Designing a minibinder against a SlmA-like C-terminal domain

The target is the Tetracyclin repressor SlmA-like C-terminal domain-containing protein from Achromobacter pulmonis.

Target sequence: MHGRDGRDNDADFFRVVLSVLEARLPKLKSAYREDYAAVLQATAAGIIHIGYRADPLHAELYLREIPRVLTAYLTAIEAAAST

Starting binder, the first current lead: HKKKKKKKKKKKRRKRIRRELKIFFKFFEVEKPRDVIIIAKTFLTLVPLDADELEAMKEFTEELMEELGFSEEEIEEVMEELEEIIEEALEELQ

Co-folded model of the target and the binder:
């Protein structure tokens, strides 16, 4: 687990997610958007890690949940920003 | 003038889509054709795209698969499923 091979990809992905949140939720404080982006990235990364350790059938089942989990979390973020 | 500025802005947005999609491919560490479908669905969950950008995403997905060395058969299978996903996304824009 060297930062080299995962760190650059993680940082690039984080910045994309952050820019998405800036466009979708511009009224949130920047610190909140940064925390949400970190959680989105960590959630996707965690599921990817488990998928790579699983047999092929379970890997597919786990990985296809990524868009569903992220959708559910984005929905919750947007609801919380509305209160 | 107006046409040139609009064409330049559209070209810039297409370059951004390609760059971001490539970032997703690397983040997911794509190895199997099926991974590309997961990436496409995740990208569309996060990144809102208009109709022109959806078409660009489809084009860039094919290009990235070619760069990674997937076979023509693998790419054709993925692109057929991606077409269905894009059609659903286009319907939601209405």
């Amino acid at each position: 687990m060297h930062g080299r091979d995962g760190r650059d990809n993680d940082a690039d992905f984080f910045r994309v997610v952050l820019s998405v949140l800036e466009a979708r939720l511009p009224k949130l404080k920047s610190a909140y958007r940064e925390d949400y982006a970190a959680v989105l990235q960590a959630t996707a990364a965690g599921i990817i890690h488990i998928g790579y350790r699983a047999d092929p059938l379970h890997a597919e089942l786990y990985l296809r949940e990524i868009p569903r989990v992220l959708t559910a979390y984005l929905t919750a973020i947007e609801a919380a920003a509305s209160t | 003038h107006k046409k040139k500025k609009k064409k330049k802005k559209k070209k810039k947005r297409r370059k951004r889509i390609r760059r971001e999609l490539k970032i997703f491919f690397k983040f997911f560490e794509v190895e199997k054709p099926r991974d590309v479908i997961i990436i496409a669905k995740t990208f569309l969950t996060l990144v809102p795209l208009d109709a022109d950008e959806l078409e660009a995403m489809k084009e860039f997905t094919e290009e990235l698969m070619e760069e990674l060395g997937f076979s023509e058969e693998e790419i054709e299978e993925v692109m057929e499923e991606l077409e269905e996903i894009i059609e659903e996304a286009l319907e939601e824009l209405q």

Every structure here, and every change in binding, comes from a computer model judging predicted interfaces, not from a measurement.

1. Q: In the model, does F27I, in helix 1 of the binder, make the binder–target association less stable?
A: Yes, the association is predicted to become much less stable, and the starting design stays the current lead. F27 lies against the target's D10, F13, Q41, A44, A45 and I48, while I27 keeps only F13. The whole pose shifts too: I23 loses V16, K26 loses its backbone hydrogen bond to N9, and I38 loses R64. Probably isoleucine, smaller and not aromatic, fills this pocket poorly.

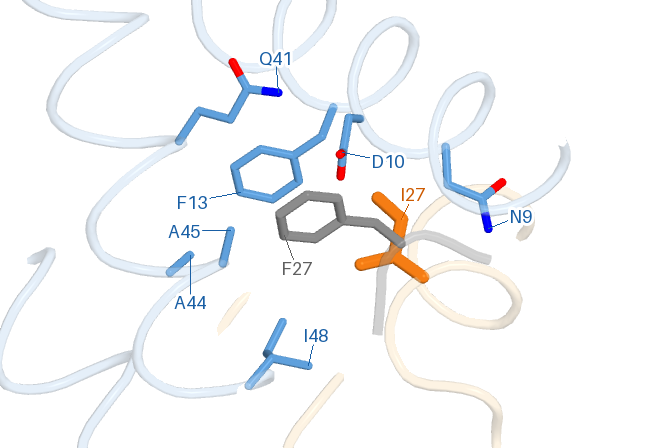
Close-up of F27I, with the old side chain in gray, the new one in orange and target residues in blue, among them F13, Q41, A44, A45 and I48. In every panel, a dashed line is a polar contact in that particular model; the text follows the consensus of the predictions, so the two can differ.

2. Q: I hope you don't mind my asking, but do K26S, in helix 1, and L46Y, late in helix 2, reduce how well the binder is predicted to hold onto the target?
A: Yes, the predicted hold is greatly reduced, and the current lead stands. In that lead, K26 rests on the target's N9 and bonds to it through its backbone, while L46 lies against L74. The model finds no reliable arrangement for the double mutant, so its new contacts can't be read. Nor can the loss be assigned to either mutation.

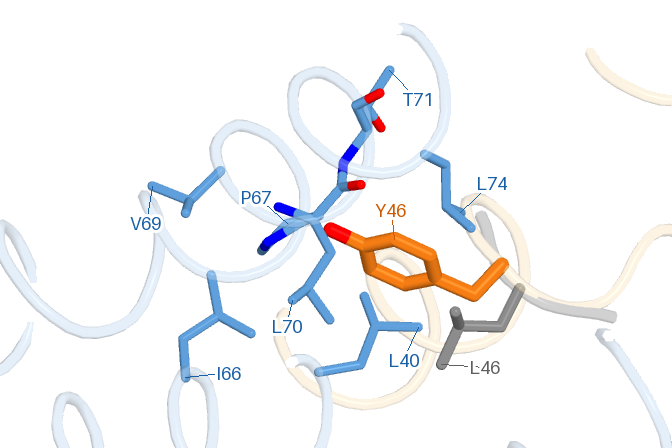
Close-up of L46Y, laid onto the earlier design's pose, with target residues including L70, T71 and L74.

3. Q: Do I38H and L46T, both in helix 2, sacrifice predicted binding strength?
A: Yes, a large share of the computed strength is sacrificed, so the current lead is kept. I38 sits on the target's L63 and R64, and L46 on L74. Both mutations put a more polar side chain where a greasy one was, which may weaken the contact with the two leucines. Again the model settles on no trustworthy pose, and the pair can't be separated.

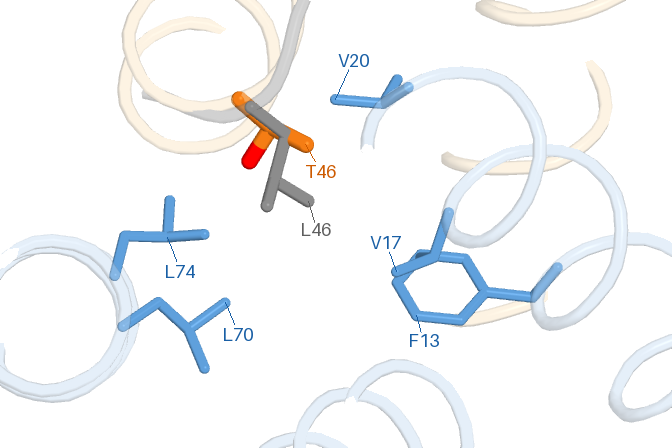
Close-up of L46T, laid onto the earlier design's pose, with target residues including F13, V17, V20, L70 and L74.

4. Q: Is E20I, near the start of the binding stretch of helix 1, predicted to make the association less stable?
A: Yes, the model expects a much less stable association, and the current lead is unchanged. This is a puzzling one. E20 lies against the target's V16, and so does I20. On paper, a greasy side chain should suit a valine at least as well as a charged one. The listed contacts therefore don't explain the loss.

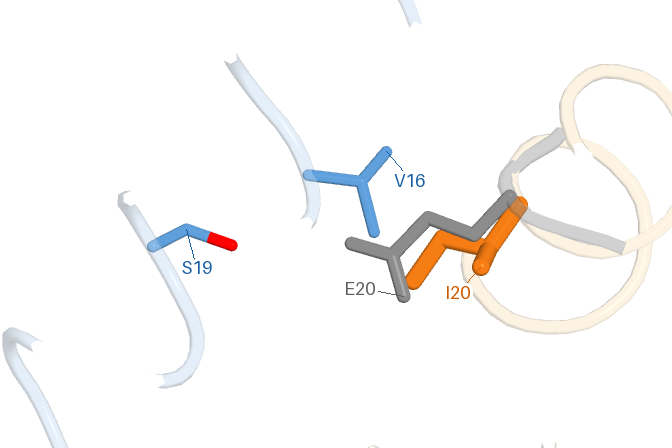
Close-up of E20I beside the target's V16 and S19.

5. Q: May I ask whether T45L, in helix 2, and V47W, in the loop after it, reduce the binder's modelled hold on the target?
A: Yes, the modelled hold is greatly reduced, and the current lead remains. T45 makes a backbone hydrogen bond to the target's R24, hydrogen-bonds to T71, and touches L70 and T71. L45 keeps only L70. Meanwhile W47 gains S19 and V20, where V47 just grazes V20. The added tryptophan contact evidently doesn't make up for the rest, perhaps because the two larger side chains crowd this edge. The mutant doesn't say which one matters more.

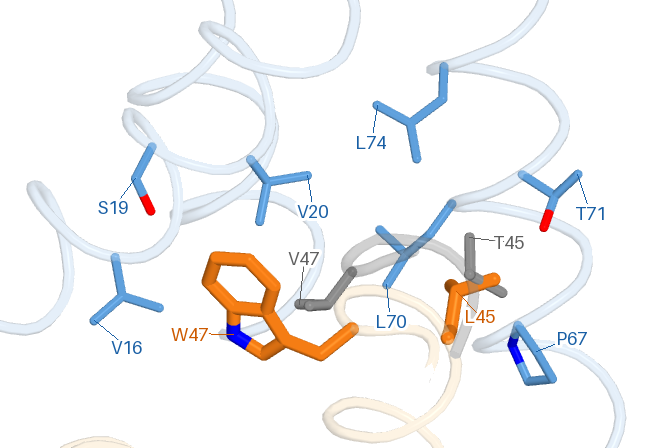
Close-up of T45L and V47W, with target residues including S19, V20, L70 and T71.

6. Q: Does F27L, back in helix 1, sacrifice computed binding strength?
A: Yes, much of the computed strength is sacrificed, and the current lead carries on. L27 keeps the target's F13 and I48 but gives up D10, Q41, A44 and A45. That is more than I27 keeps in the first mutant, yet the predicted loss is still large. Leucine is greasy enough, so the likelier shortfall is the size and flat ring of phenylalanine.

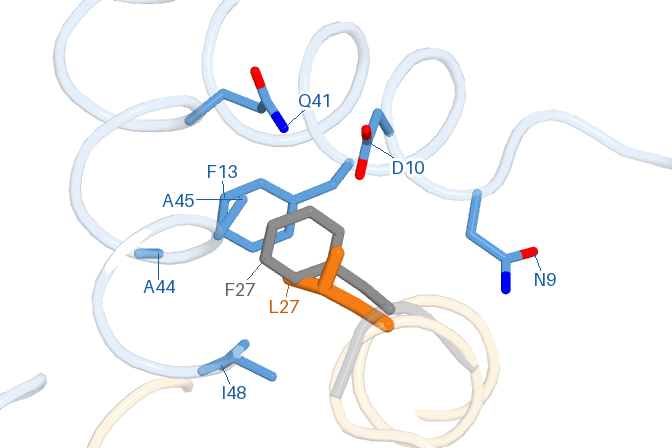
Close-up of F27L, with target residues including F13, Q41, A44, A45 and I48.

7. Q: In the model, does K41Q, in helix 2, make the association less stable?
A: No, its predicted stability is about the same, and with no gain the current lead is kept. K41 lies against the target's P67, and Q41 does likewise. Proline carries no charge, so the lysine's positive charge probably has little to do here, and an uncharged side chain of similar reach serves as well.

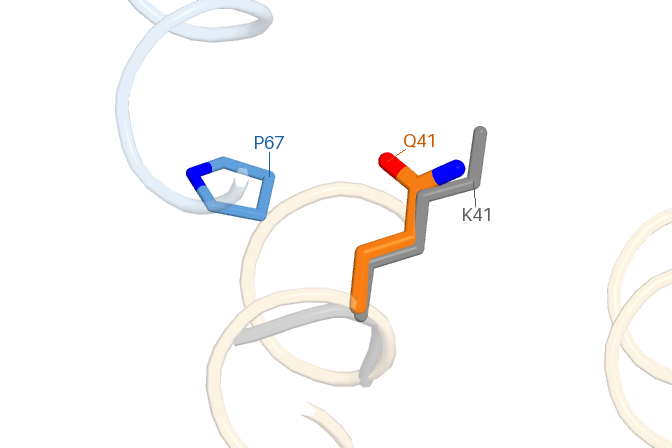
Close-up of K41Q beside the target's P67.

8. Q: If it isn't a bother, do K41G and L46Q, both in helix 2, reduce the predicted hold on the target?
A: Yes, the predicted hold falls by a large amount, and the current lead stays put. K41 gives up its side chain altogether, and with it the means to cover the target's P67. L46, which meets L74, becomes polar. That change of polarity may hurt beside a leucine, but the two mutations arrive together and the model offers no dependable pose from which to judge them.

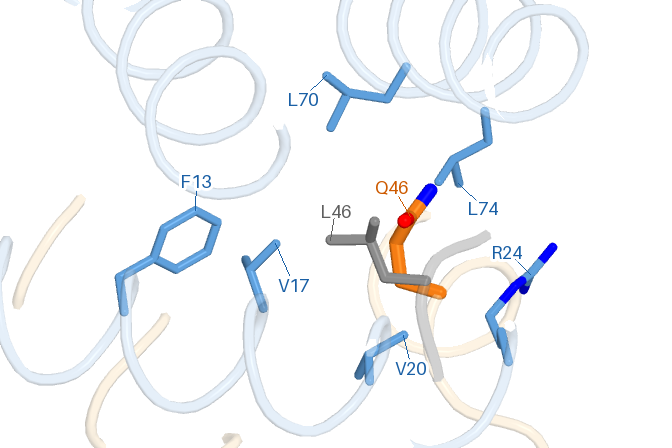
Close-up of L46Q, laid onto the earlier design's pose, with target residues including F13, V20, R24, L70 and L74.

9. Q: Do E20K and F27L, both in helix 1, sacrifice modelled binding strength?
A: Yes, a great deal of modelled strength is sacrificed, and the current lead is retained. K20 still lies on the target's V16, just as E20 does. L27 again keeps only F13 and I48, and L46 picks up a contact with F13. Since F27L alone already brings a large predicted loss, it may account for much of this one. What E20K adds or subtracts stays unknown.

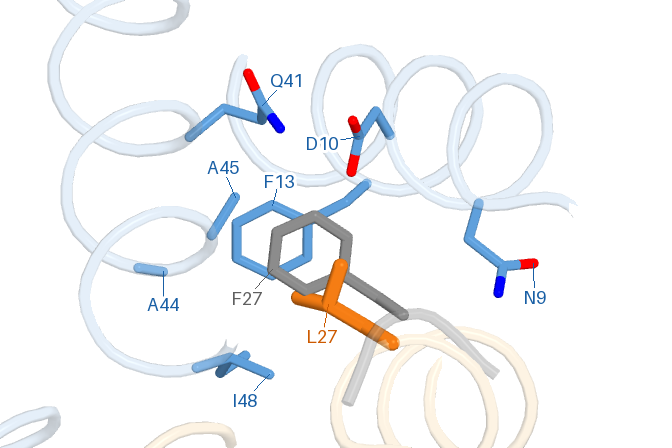
Close-up of F27L in the mutant that also carries E20K, with target residues including F13, Q41, A44, A45 and I48.

10. Q: Are E20W and F24I, one turn apart in helix 1, predicted to make the association less stable?
A: No, computed stability is about the same, so the current lead isn't replaced. The binder does move, though. W20 leaves V16 for the target's I48, G51, Y52, Y62 and L63, and I24 trades F13 and V16 for I48. F28 gains F13, but K26 loses its backbone bond to N9, and F27 loses A44 and I48. Gains and losses seem roughly to cancel.

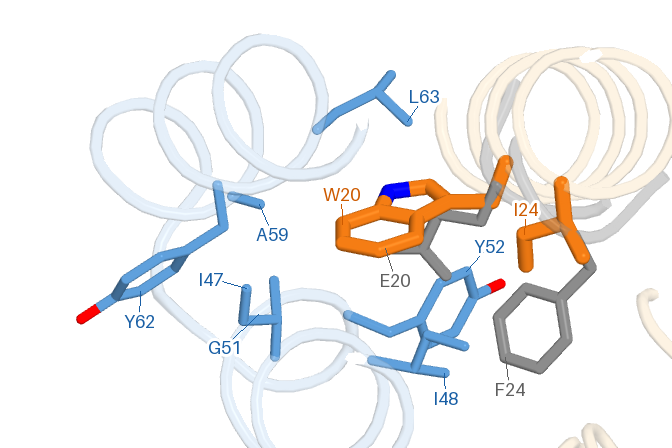
Close-up of E20W and F24I, with the old binder laid onto the new pose and target residues including I48, G51, Y52, Y62 and L63.

11. Q: I hope the question isn't tiresome, but do V47H and P48R, in the loop after helix 2, reduce the binder's predicted hold?
A: No, the predicted hold becomes firmer, and this mutant becomes the current lead. The contacts hardly say why. H47 only brushes the target's V16 and V20, much as V47 brushes V20, and R48 comes near R24, which has the same charge. The one clear gain is next door, where L46 now rests on V20. The model doesn't show which mutation helps.

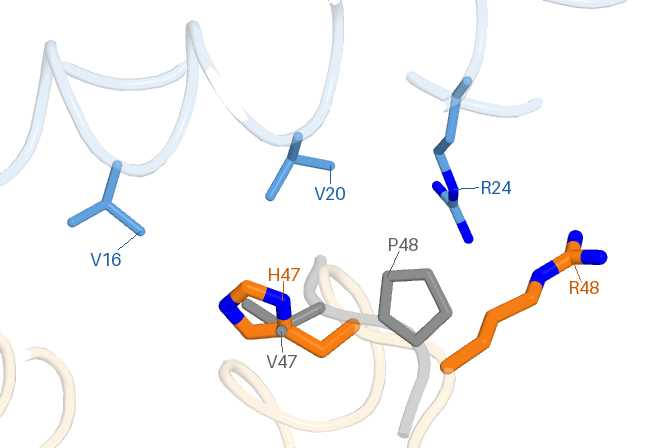
Close-up of V47H and P48R, with the target's V16, V20 and R24.

12. Q: On this new lead, do F27L, in helix 1, and R34E, at the start of helix 2, sacrifice predicted strength?
A: Yes, predicted strength is sacrificed, and the lead with H47 and R48 remains. L27 once more holds only the target's F13 and I48, while L46 gains F13. R34 sits against E60, its opposite in charge, whereas E34 scarcely meets it, as might be expected of two negative charges. Either mutation could contribute, and the pair doesn't show how much.

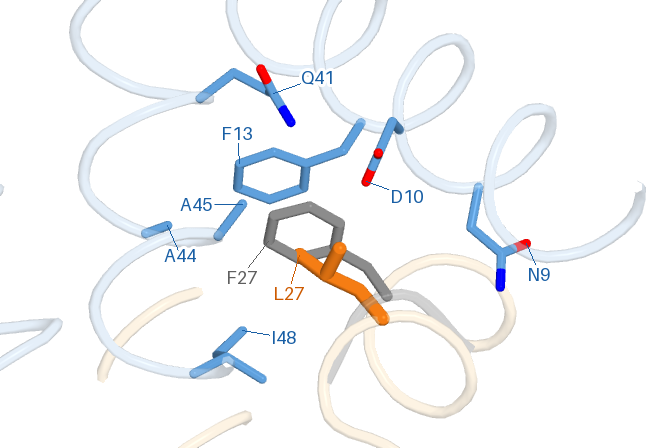
Close-up of F27L in the mutant that also carries R34E, with target residues including F13, Q41, A44, A45 and I48.

13. Q: In the model, does T42L, in the middle of helix 2, make the association less stable?
A: Yes, the association is predicted to be less stable, and the current lead holds its place. Yet contact increases: T42 merely grazes the target's I66, P67 and L70, while L42 sits firmly on F13, P67 and L70, and I38 gains P67. Against that, T45 loses L70. Perhaps the bulkier leucine disturbs neighbors that are already well placed.

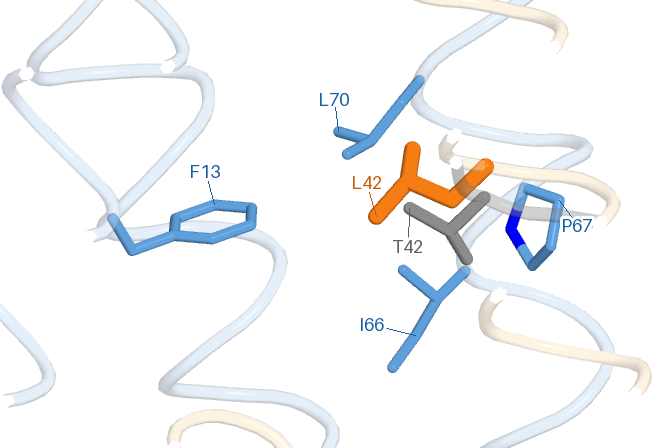
Close-up of T42L, with the target's F13, I66, P67 and L70.

14. Q: Might one ask whether T45A, in helix 2, reduces the modelled hold on the target?
A: No, the modelled hold becomes firmer, and this mutant is the new current lead. It keeps H47 and R48 and adds A45. On contacts alone this is surprising, because the hydrogen bond to the target's T71 goes, along with the touch on L70 and T71. The backbone bond to R24 survives, and A45 meets P67. A smaller side chain may simply relieve crowding here.

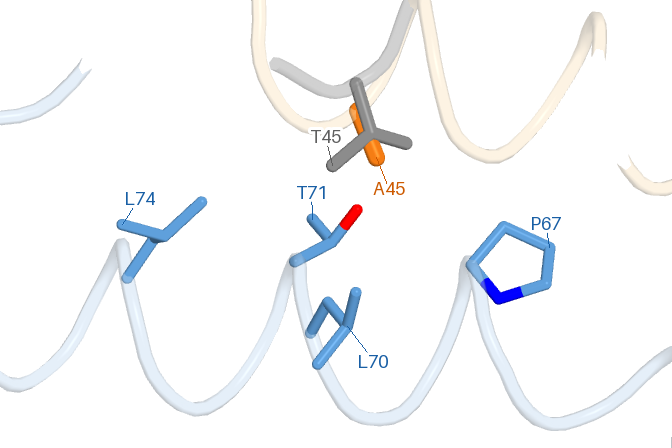
Close-up of T45A, with the target's P67, L70, T71 and L74.

15. Q: Does F28H, at the end of helix 1, sacrifice computed strength?
A: Yes, computed strength is sacrificed, and the current lead is unchanged. F28 lies on the target's I48 and I66, and H28 on I48 and L63. The backbone hydrogen bond to Y52 is present in both. Histidine keeps an aromatic ring but is more polar, which probably suits these greasy neighbors less.

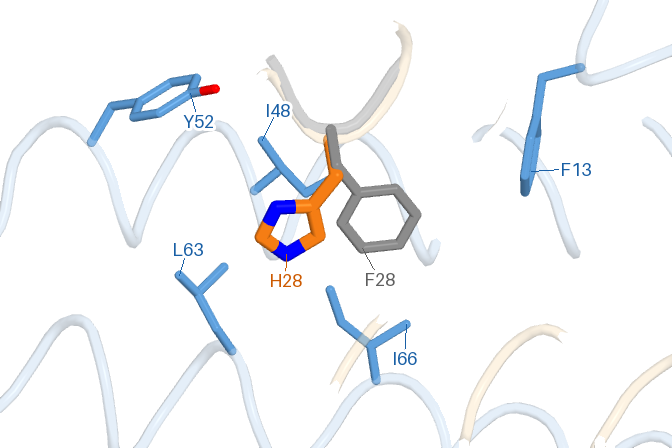
Close-up of F28H, with target residues including I48, Y52, L63 and I66.

16. Q: Is I38L, in helix 2, predicted to make the association less stable?
A: No, predicted stability is about the same, and the current lead stays. I38 touches the target's L63 and R64. L38 keeps L63 and exchanges R64 for I66 and P67, while F27 loses Q41. Both side chains are greasy and equal in size, so it is reasonable that either serves on this patch.

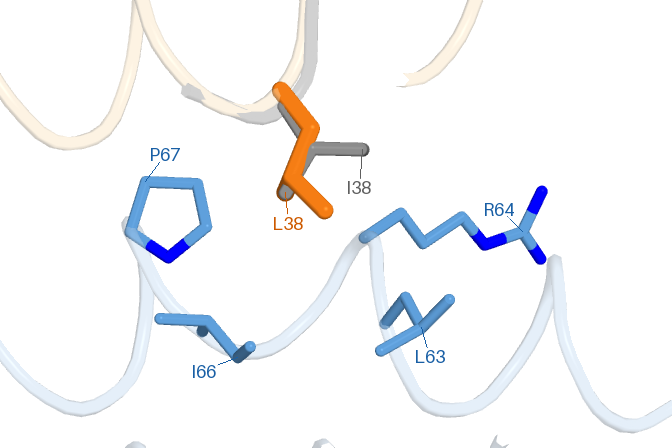
Close-up of I38L, with the target's L63, R64, I66 and P67.

17. Q: Forgive one more question about the loop, but does R48G reduce the binder's computed hold?
A: No, the computed hold is unaffected, and the current lead keeps R48. That arginine forms a salt bridge with the target's E78 but also lies close to R24, a like charge. G48 has no lasting contact with the target. Attraction and repulsion may roughly balance, so that removing both changes little.

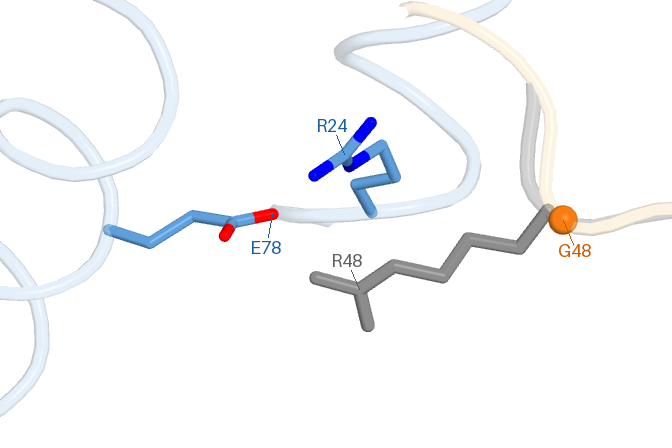
Close-up of R48G beside the target's R24 and E78.

18. Q: Does I23F, in helix 1, sacrifice modelled strength?
A: Yes, a large part of the modelled strength is sacrificed, and the current lead remains. I23 touches the target's D12, F13 and V16. F23 keeps D12 and V16 but loses F13. The larger ring is probably too bulky for the space that isoleucine fills.

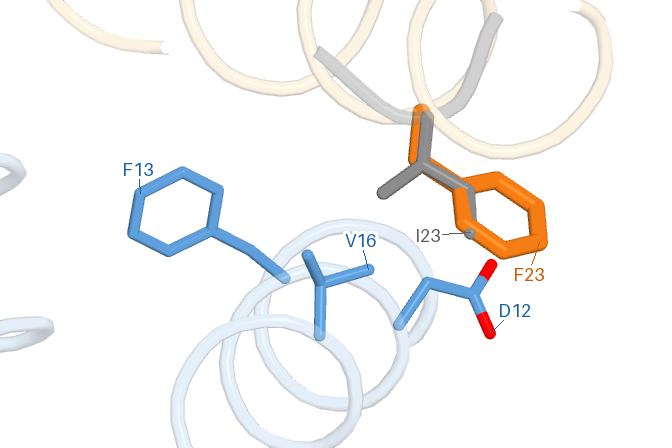
Close-up of I23F, with the target's D12, F13 and V16.

19. Q: In the model, does A45F, in helix 2, make the association less stable?
A: Yes, it is predicted to become much less stable, and the current lead stays as it is. F45 keeps the backbone hydrogen bond to the target's R24 and the contact with P67, and even adds T71. More contact again fails to mean a better prediction. Size is the likely problem, which agrees with the gain predicted for T45A.

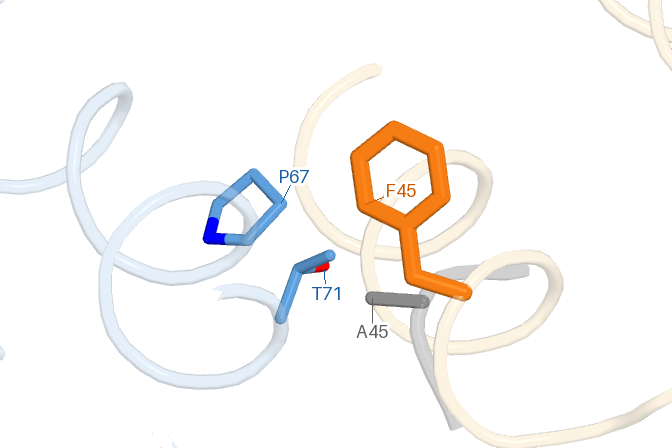
Close-up of A45F beside the target's P67 and T71.

The overall best design is therefore the starting binder with T45A, V47H and P48R, and it is predicted to bind far more strongly than the start.

Final binder: HKKKKKKKKKKKRRKRIRRELKIFFKFFEVEKPRDVIIIAKTFLALHRLDADELEAMKEFTEELMEELGFSEEEIEEVMEELEEIIEEALEELQ

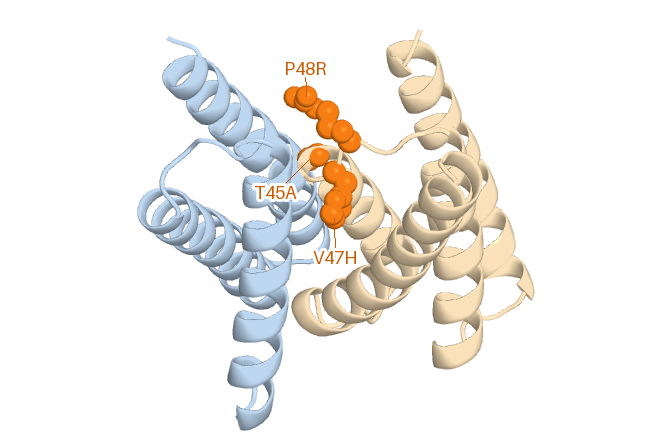
The whole final complex, with the target in pale blue, the binder in pale orange and the side chains that differ from the start as orange spheres.

Q: So what does this target want from a binder?
A: The predictions favor a greasy, closely fitted helix 1. Position 27 needs phenylalanine to fill the pocket around the target's F13, A44, A45 and I48; isoleucine and leucine both fall short. Position 23 favors isoleucine over the bulkier phenylalanine, and position 28 favors phenylalanine over histidine. At position 20, glutamate is better kept than changed to isoleucine, for reasons the contacts don't show, though tryptophan is tolerated together with F24I.

In helix 2, position 38 accepts isoleucine or leucine against L63. Position 45 favors a small side chain, with alanine ahead of threonine and phenylalanine poor. Threonine is also the better choice over leucine at position 42. Position 41 takes lysine or glutamine beside P67. Leucine at 46 looks worth keeping, but each of its replacements comes with a second mutation, so that advice is tentative. The same caution applies to arginine at 34, which faces the target's E60.

In the loop, histidine at 47 and arginine at 48 are favored as a pair, although glycine at 48 does about as well. Above all, the predictions warn against adding bulk just to gain contacts, and against polar side chains where the target is greasy.